The target is the UPF0122 protein QP433_04025 from Facklamia hominis.

Target sequence: MTLEKTVYMNKLLSFYQDLLTEKQQAIMRDYYEEDYSLAEISQNQGISRQGVHDHVRRSEQALLELESVLHLAQKSDQRLANYRHLESIIDRPTEASHLLKQLIQEEMNL

Starting minibinder sequence: SKELIIKLLDELLEDLESISKIGAKHGDSDGGDVSDFVREISSNKPSPPNFPDKFPNSKSVKLLIIANRKIVTDAIKILKRLL

This is the structural model for those sequences.
């Protein structure tokens, strides 16, 4: 599993995880957030290692399909890039700079 | 910088309209379960083989829509102050 894939899947989970079943959410948190092995998840969730792998794959496909239709992560990335660009061309310290930092923080859920 | 802000506002208004259209159809009404929502959003191509057969109730869709509308409306309010 690549770092890029892990970062992207965690981003999709931040937008869409509530649309997954409770079981799929738990498996995906163990896999992508906690970085547990398939064997550890199998023990924690009481299913076979193949069952864990199948749930992870199904959940990945669901996240990709939701994003392919709703584009919430893509639109968020576009907003963030636009705020940072606007911030880079305005003078500091100003009220404008503080407001843009607030938008960036809200977009990043910080 | 006003030209960029105006462009960003236009993009945010388009995003807000798109999110609101989804909410009016699936999130604001007491219509259908989540499987109907998934079927509709996938209607232009085959569903993935392992796509979940069932999503949680319409409450989860409503919460998703509300959160994303808030992000966009807050951004609109702030960008307007920069004009």
């Amino acid at each position: 599993m690549t770092l890029e894939k892990t970062v992207y899947m965690n981003k999709l989970l931040s937008f869409y995880q509530d649309l997954l079943t409770e079981k799929q959410q738990a498996i995906m948190r163990d896999y992508y957030e906690e970085d547990y092995s398939l064997a550890e998840i199998s023990q924690n969730q009481g299913i076979s290692r193949q069952g864990v792998h199948d749930h992870v794959r199904r959940s990945e496909q669901a996240l990709l399909e939701l994003e392919s239709v709703l584009h919430l992560a893509q639109k968020s990335d576009q907003r963030l890039a636009n705020y940072r660009h606007l911030e880079s061309i305005i003078d500091r310290p100003t009220e404008a700079s503080h407001l843009l930092k607030q938008l960036i923080q809200e977009e990043m859920n910080l | 910088s006003k030209e960029l802000i105006i462009k960003l506002l236009d993009e945010l208004l388009e995003d807000l309209e798109s999110i609101s259209k989804i909410g009016a159809k699936h999130g604001d009404s007491d219509g259908g379960d989540v499987s109907d929502f998934v079927r509709e959003i996938s209607s232009n191509k085959p569903s993935p083989p392992n796509f979940p057969d069932k999503f949680p109730n319409s409450k989860s869709v409503k919460l998703l829509i509300i959160a994303n509308r808030k992000i966009v409306t807050d951004a609109i309010k702030i960008l307007k102050r920069l004009l």

All structures and outcomes here are computed predictions, with no experimental confirmation.

Trial 1. In the model, K54R+I78M+L79F renders the binder far less sticky toward the target than its parent, the starting design. In the parent, I78 and L79 of helix 3 rest against target L103, I78 also meets target L99, and loop residue K54 grazes target T21. The variant cannot be placed reliably. Longer or bulkier side chains may crowd the leucine patch, but no substitution is isolated, and none is kept.

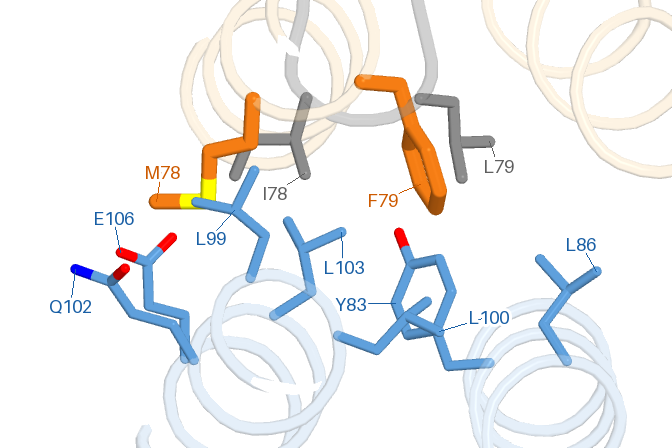
Binder L79F and I78M near target L99, L100 and L103, with old side chains in gray, new ones in orange and target residues in blue. Each close-up shows one of several predicted models, with close polar atoms joined by dashes; only those that persist from model to model count as bonds in the text.

Trial 2. D15K+N50Q+V61W seems to diminish predicted affinity sharply. Parent D15, on helix 1, forms salt bridges with target K75 and R79. Loop residue N50 lies against target R58, and V61 of helix 3 brushes target L19. Lysine would face two positive side chains, so repulsion is plausible, but the variant has no dependable pose and the other changes may contribute. The parent stays.

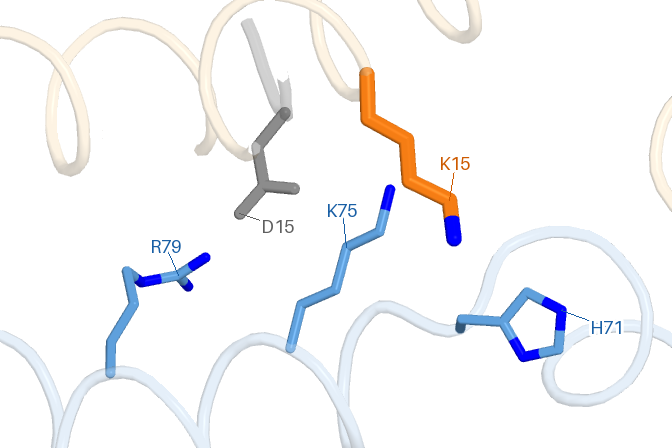
Binder D15K near target K75 and R79, with the variant laid onto the earlier design's pose.

Trial 3. With L4K, the binder likely ranks far below the parent in predicted binding. L4, near the start of helix 1, makes a hydrophobic contact with target L86, and this substitution alone leaves the model without a convincing complex. The site probably cannot shelter a charged group where it held a leucine. L4 is retained.

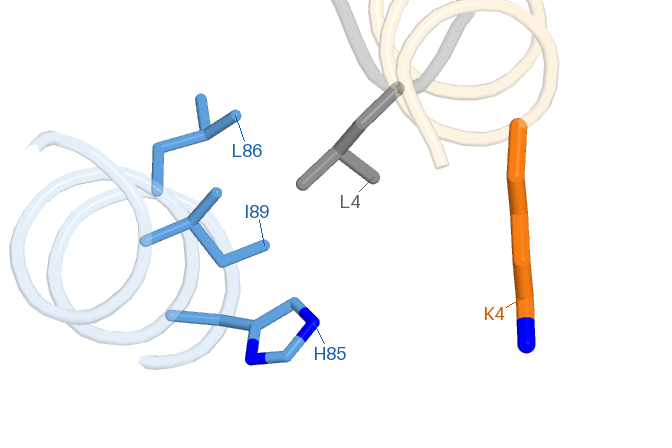
Binder L4K beside target H85, L86 and I89.

Trial 4. There is reason to expect that D74N+R81K+L82M makes binding neither stronger nor weaker. All three lie on helix 3. N74 replaces a like-charge approach to target E106 with a hydrogen bond. K81 still touches target L99 but loses the salt bridge to target E95, while M82 keeps target A96 and lets go of target L100. Elsewhere, binder L4 and I71 gain contacts and D15 loses its bridge to target R79. Gains and losses may cancel, and the parent stays.

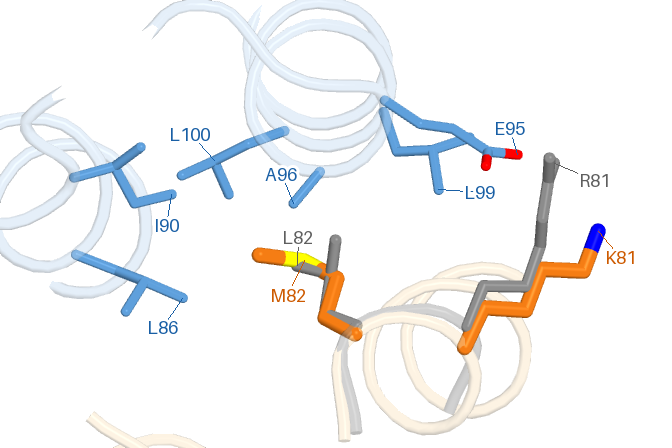
Binder L82M and R81K near target E95, A96, L99 and L100.

Trial 5. As modelled, L12I+D15S+K45E leaves the binder much less sticky. In the parent's helix 1, L12 leans on target R79 and D15 pairs with target K75 and R79, while loop residue K45 skims target E65 and S68. No trustworthy pose emerges for the variant. Removing the salt bridges, reshaping position 12 or bringing an acid near target E65 could each be costly. The set is dropped.

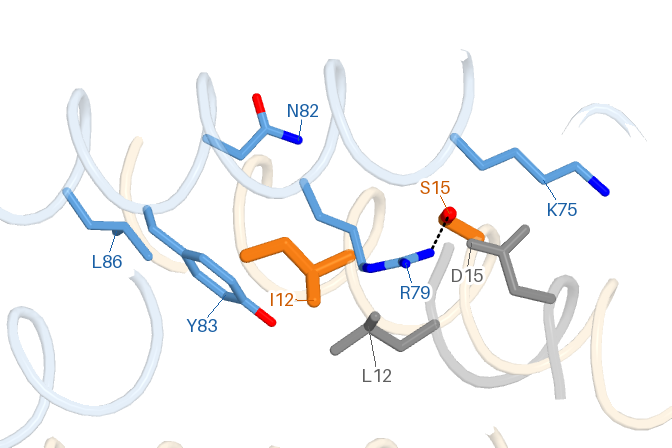
Binder D15S and L12I near target K75, R79 and N82.

Trial 6. D15E+P48S+L79Q appears to cut computed affinity heavily. Glutamate preserves the charge that parent D15 offers target K75 and R79, but extends its reach. Loop residue P48 has no consistent partner, and L79Q puts a polar amide where leucine met target L103. Losing that hydrophobic contact is one possible cause, though the variant's placement is too uncertain to tell. Nothing carries forward.

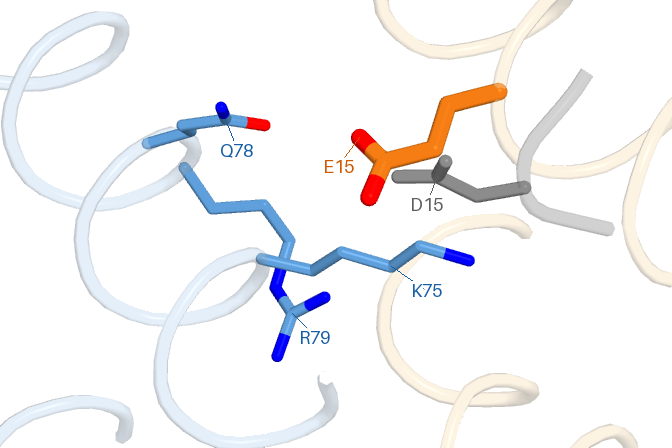
Binder D15E beside target K75, Q78 and R79.

Trial 7. With I78V, the design likely ranks above the parent in predicted binding. Valine, one carbon smaller, holds the same contacts from helix 3 to target L99 and L103. Binder L4 gains target H85 and binder I71 gains target L110, while the D15 bridge to target R79 and the F55 contact with target L20 disappear. The smaller hydrophobic side chain may let the helix settle more comfortably. This variant becomes the parent.

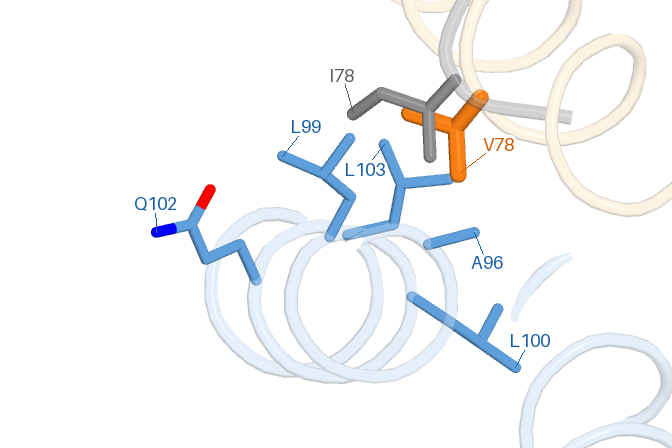
Binder I78V near target L99, L100 and L103.

Trial 8. L8R is expected to make binding much weaker. Arginine touches target N82 from helix 1 as leucine did, but the binder shifts. Its L4 leaves target H85 and L86, and its S60 loses a hydrogen bond to the backbone of target D18. New contacts with target H85 and V69 evidently do not compensate. A long, charged side chain here seems to unseat the start of the helix, and it is not kept.

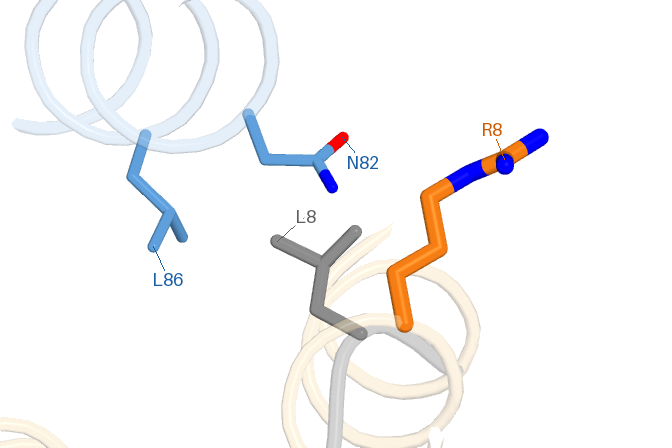
Binder L8R beside target N82 and L86.

Trial 9. In the prediction, I41Y+S60M+R81V renders the binder far less sticky. Parent I41, on helix 2, nestles against target V69 and L70. On helix 3, S60 bonds to the backbone of target D18, and R81 pairs with target E95. The new side chains cannot reproduce those two polar interactions, and tyrosine may be too large for its site. Without a credible pose these causes remain conjecture. The parent stays.

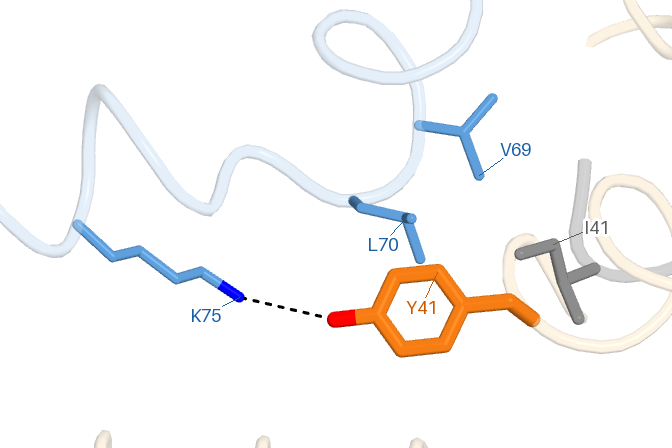
Binder I41Y near target V69, L70 and K75.

Trial 10. N68E seems to leave predicted affinity intact. This helix 3 position lies against target L72 with either side chain, and glutamate adds a salt bridge to target R79. The contacts do not explain why the extra bridge brings no clear gain, although the cost of stripping water from the charges could offset it. The parent keeps N68.

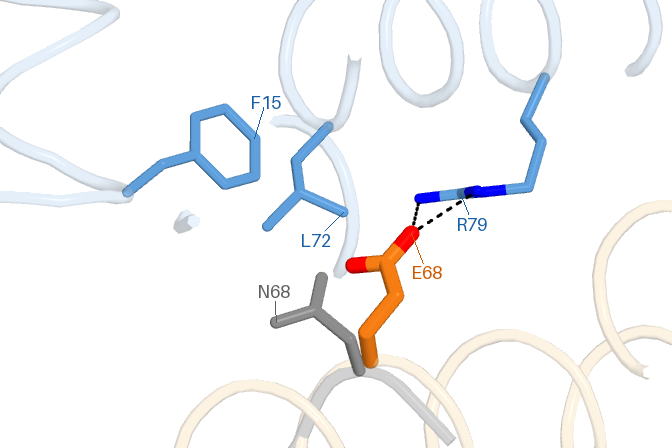
Binder N68E near target F15, L72 and R79.

Trial 11. With F51W+S60E+A75T, the binder is predicted to rank well below the parent. In the parent, loop residue F51 covers target E65 and L66, S60 bonds to the backbone of target D18, and A75 of helix 3 touches target L103. Every replacement is larger, and E60 would put one acid beside another. Crowding or repulsion may explain why the model finds no firm placement. All three are discarded.

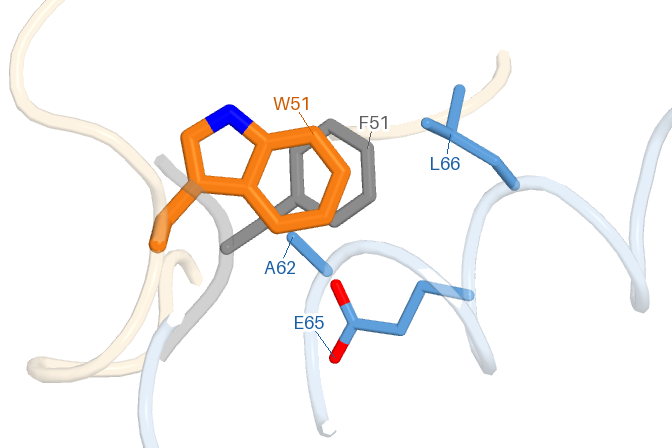
Binder F51W near target A62, E65 and L66.

Trial 12. There is reason to expect that L8I+A67K+D74N makes binding stronger. I8 stays hydrophobic and preserves the contact with target N82. On helix 3, K67 just reaches target S14, where alanine had no regular partner. N74 forms a hydrogen bond to target E106, whereas aspartate only brushed target L103. A neutral amide should suit that acidic neighbour, but the same bond came with no net gain in trial 4, so the credit remains with the set. All three join I78V in the new parent.

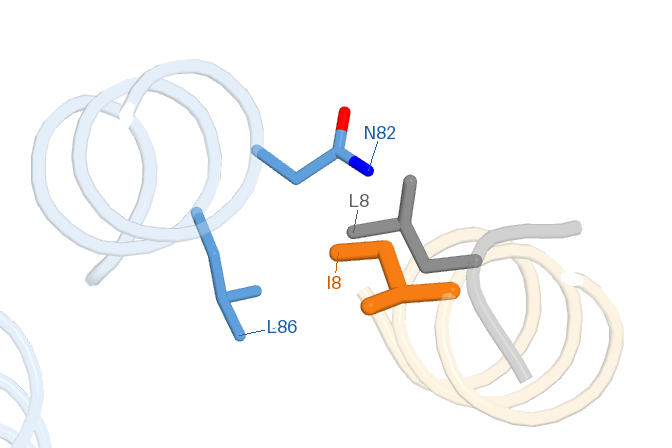
Binder L8I beside target N82 and L86.

Trial 13. As computed, P48V makes the binder no more or less sticky. The loop proline has no lasting target contact, whereas valine reaches target Q61. Binder I41 also picks up target E65, but binder D15 loses its salt bridge to target K75. The exchange looks roughly even, and the parent is unchanged.

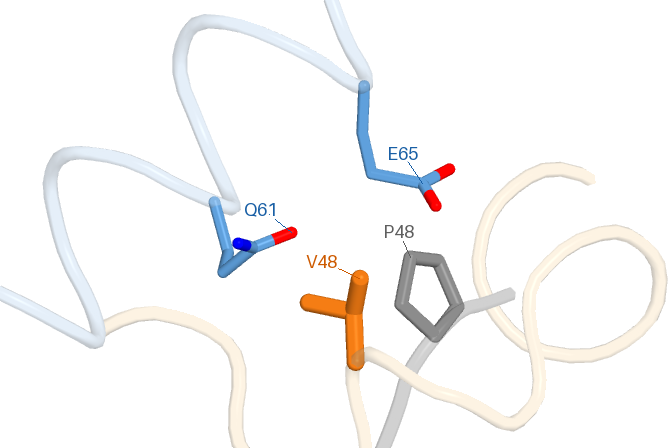
Binder P48V near target Q61 and E65.

Trial 14. P48V+F51L+N68E appears to leave modelled affinity where it was. V48 now meets target E65, L51 takes over the phenylalanine's contact with target A62, and E68 again bridges to target R79. Binder L82 also gains target L100. An aromatic ring at position 51 seems dispensable in this combination, but the added contacts bring no clear benefit and the set is not adopted.

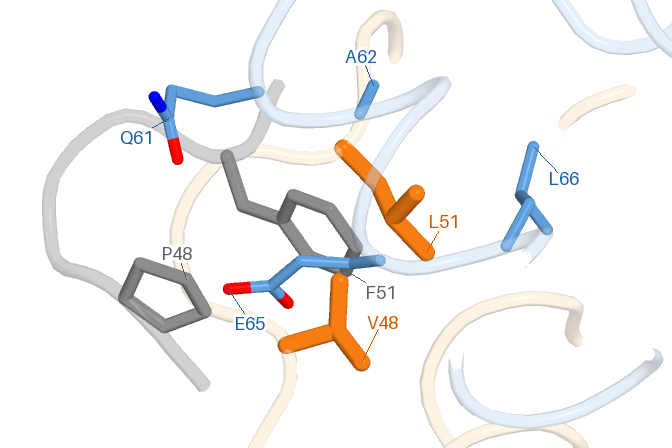
Binder F51L and P48V near target Q61, A62, E65 and L66.

Trial 15. With L4R, the design likely falls far below the parent in predicted binding. Leucine sits against target H85 and L86, while arginine only grazes target I89. The losses run along helix 1: I8 and E11 part from target N82, and L12 from target R79. Contacts gained by binder F51, L79 and L82 do not rescue it. Together with L4K, this suggests that position 4 is a hydrophobic anchor that tolerates positive charge poorly. L4 stays.

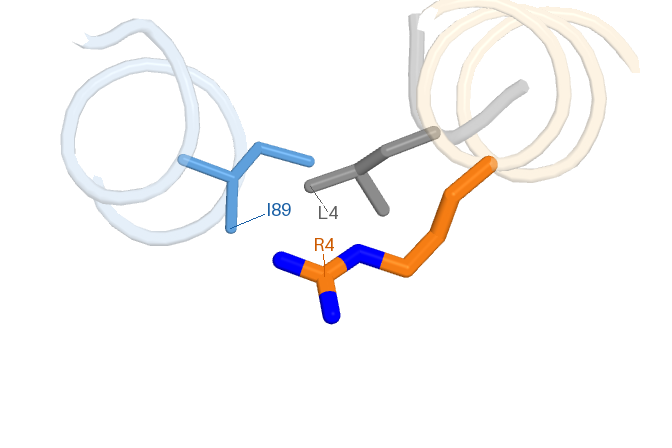
Binder L4R near target I89, with the old binder laid onto the new pose.

Trial 16. L4M+I22Q+V61A can be expected to make binding weaker. M4 retains target H85 and L86. Q22, on helix 1, skims target V69 and L70, where isoleucine was also only lightly engaged. A61 gives up most of valine's contact with target L19, although binder L64 now reaches that leucine and binder L82 gains target L100. Thinner packing at position 61 may matter, but the other substitutions cannot be cleared. The parent stays.

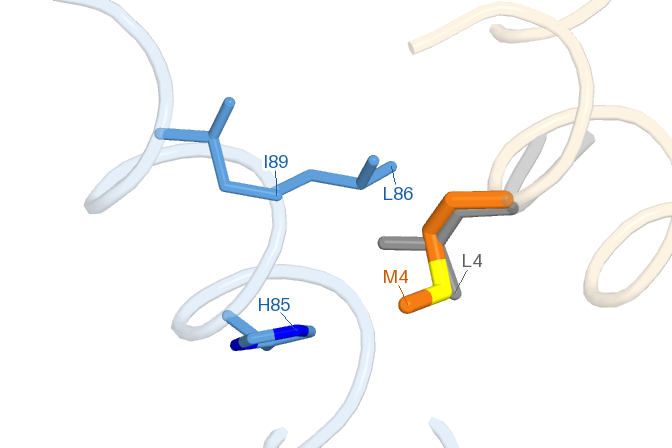
Binder L4M beside target H85, L86 and I89.

Trial 17. In the model, D15Q+F55S+N68E renders the binder stickier toward the target. Q15 trades the salt bridge with target K75 for hydrogen bonds to target Q78 and R79, while lying along target K75 and R79. In the loop, S55 gives up the phenylalanine's contact with target L66. E68 keeps target L72 and bridges to target R79.

The binder also moves, bringing I41 onto target L66 and V72 onto target R79, while S60 loses its bond to target D18 and I71 leaves target L110. N68E alone was neutral on an earlier parent, so the gain probably depends on the other substitutions or on the combination. One reading is that E68 supplies the countercharge while Q15 supplies hydrogen bonds. All three carry forward.

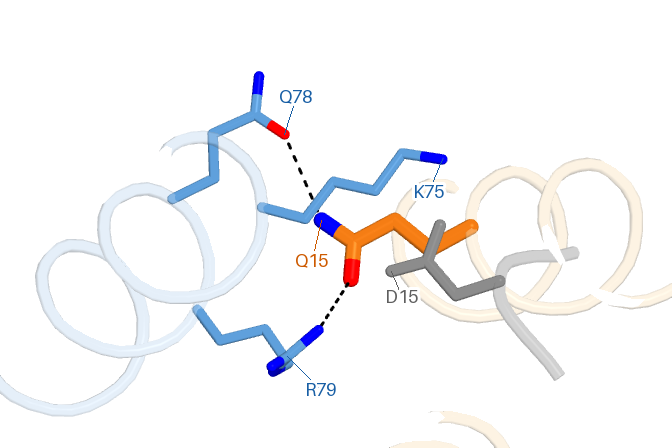
Binder D15Q beside target K75, Q78 and R79.

The best design overall is that of trial 17, which carries L8I+D15Q+F55S+A67K+N68E+D74N+I78V. It is predicted to bind far better than the start, and its interface is modelled with confidence.

Final sequence: SKELIIKILDELLEQLESISKIGAKHGDSDGGDVSDFVREISSNKPSPPNFPDKSPNSKSVKLLIIKERKIVTNAIKVLKRLL

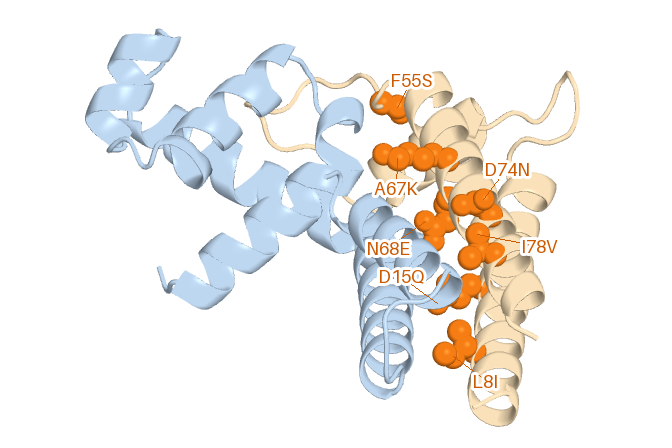
The whole final complex, with the target in pale blue, the binder in pale orange and side chains that differ from the start as orange spheres.

Against this target, the predictions favor hydrophobic side chains at binder positions 4, 5 and 8, facing target N82, H85 and L86. They favor a second hydrophobic patch where binder V78 and L82 meet target A96, L99 and L103, with valine preferred to isoleucine at 78, the only gain traced to a single substitution. Binder I22, F37 and I41 cover target L66, V69 and L70, and binder V61 and L64 cover target L19. Nonpolar side chains look appropriate there too, though none is tested alone.

Around target K75, Q78 and R79, the favored arrangement is an amide at binder position 15 with an acid at 68, reached together with serine at 55. Binder E11 bonds to target N82, and binder K45 and R81 pair with target E65 and E95, respectively. Asparagine at binder position 74 belongs to a favored set, although its bond to target E106 is not among the final contacts.

The predictions argue most clearly against lysine or arginine at binder position 4 and arginine at 8. More tentatively, since these come in combinations, they disfavor lysine or serine at 15, replacing leucine at 79, and added bulk at 41 or 60. An extra contact alone, as with P48V or N68E, need not improve predicted binding.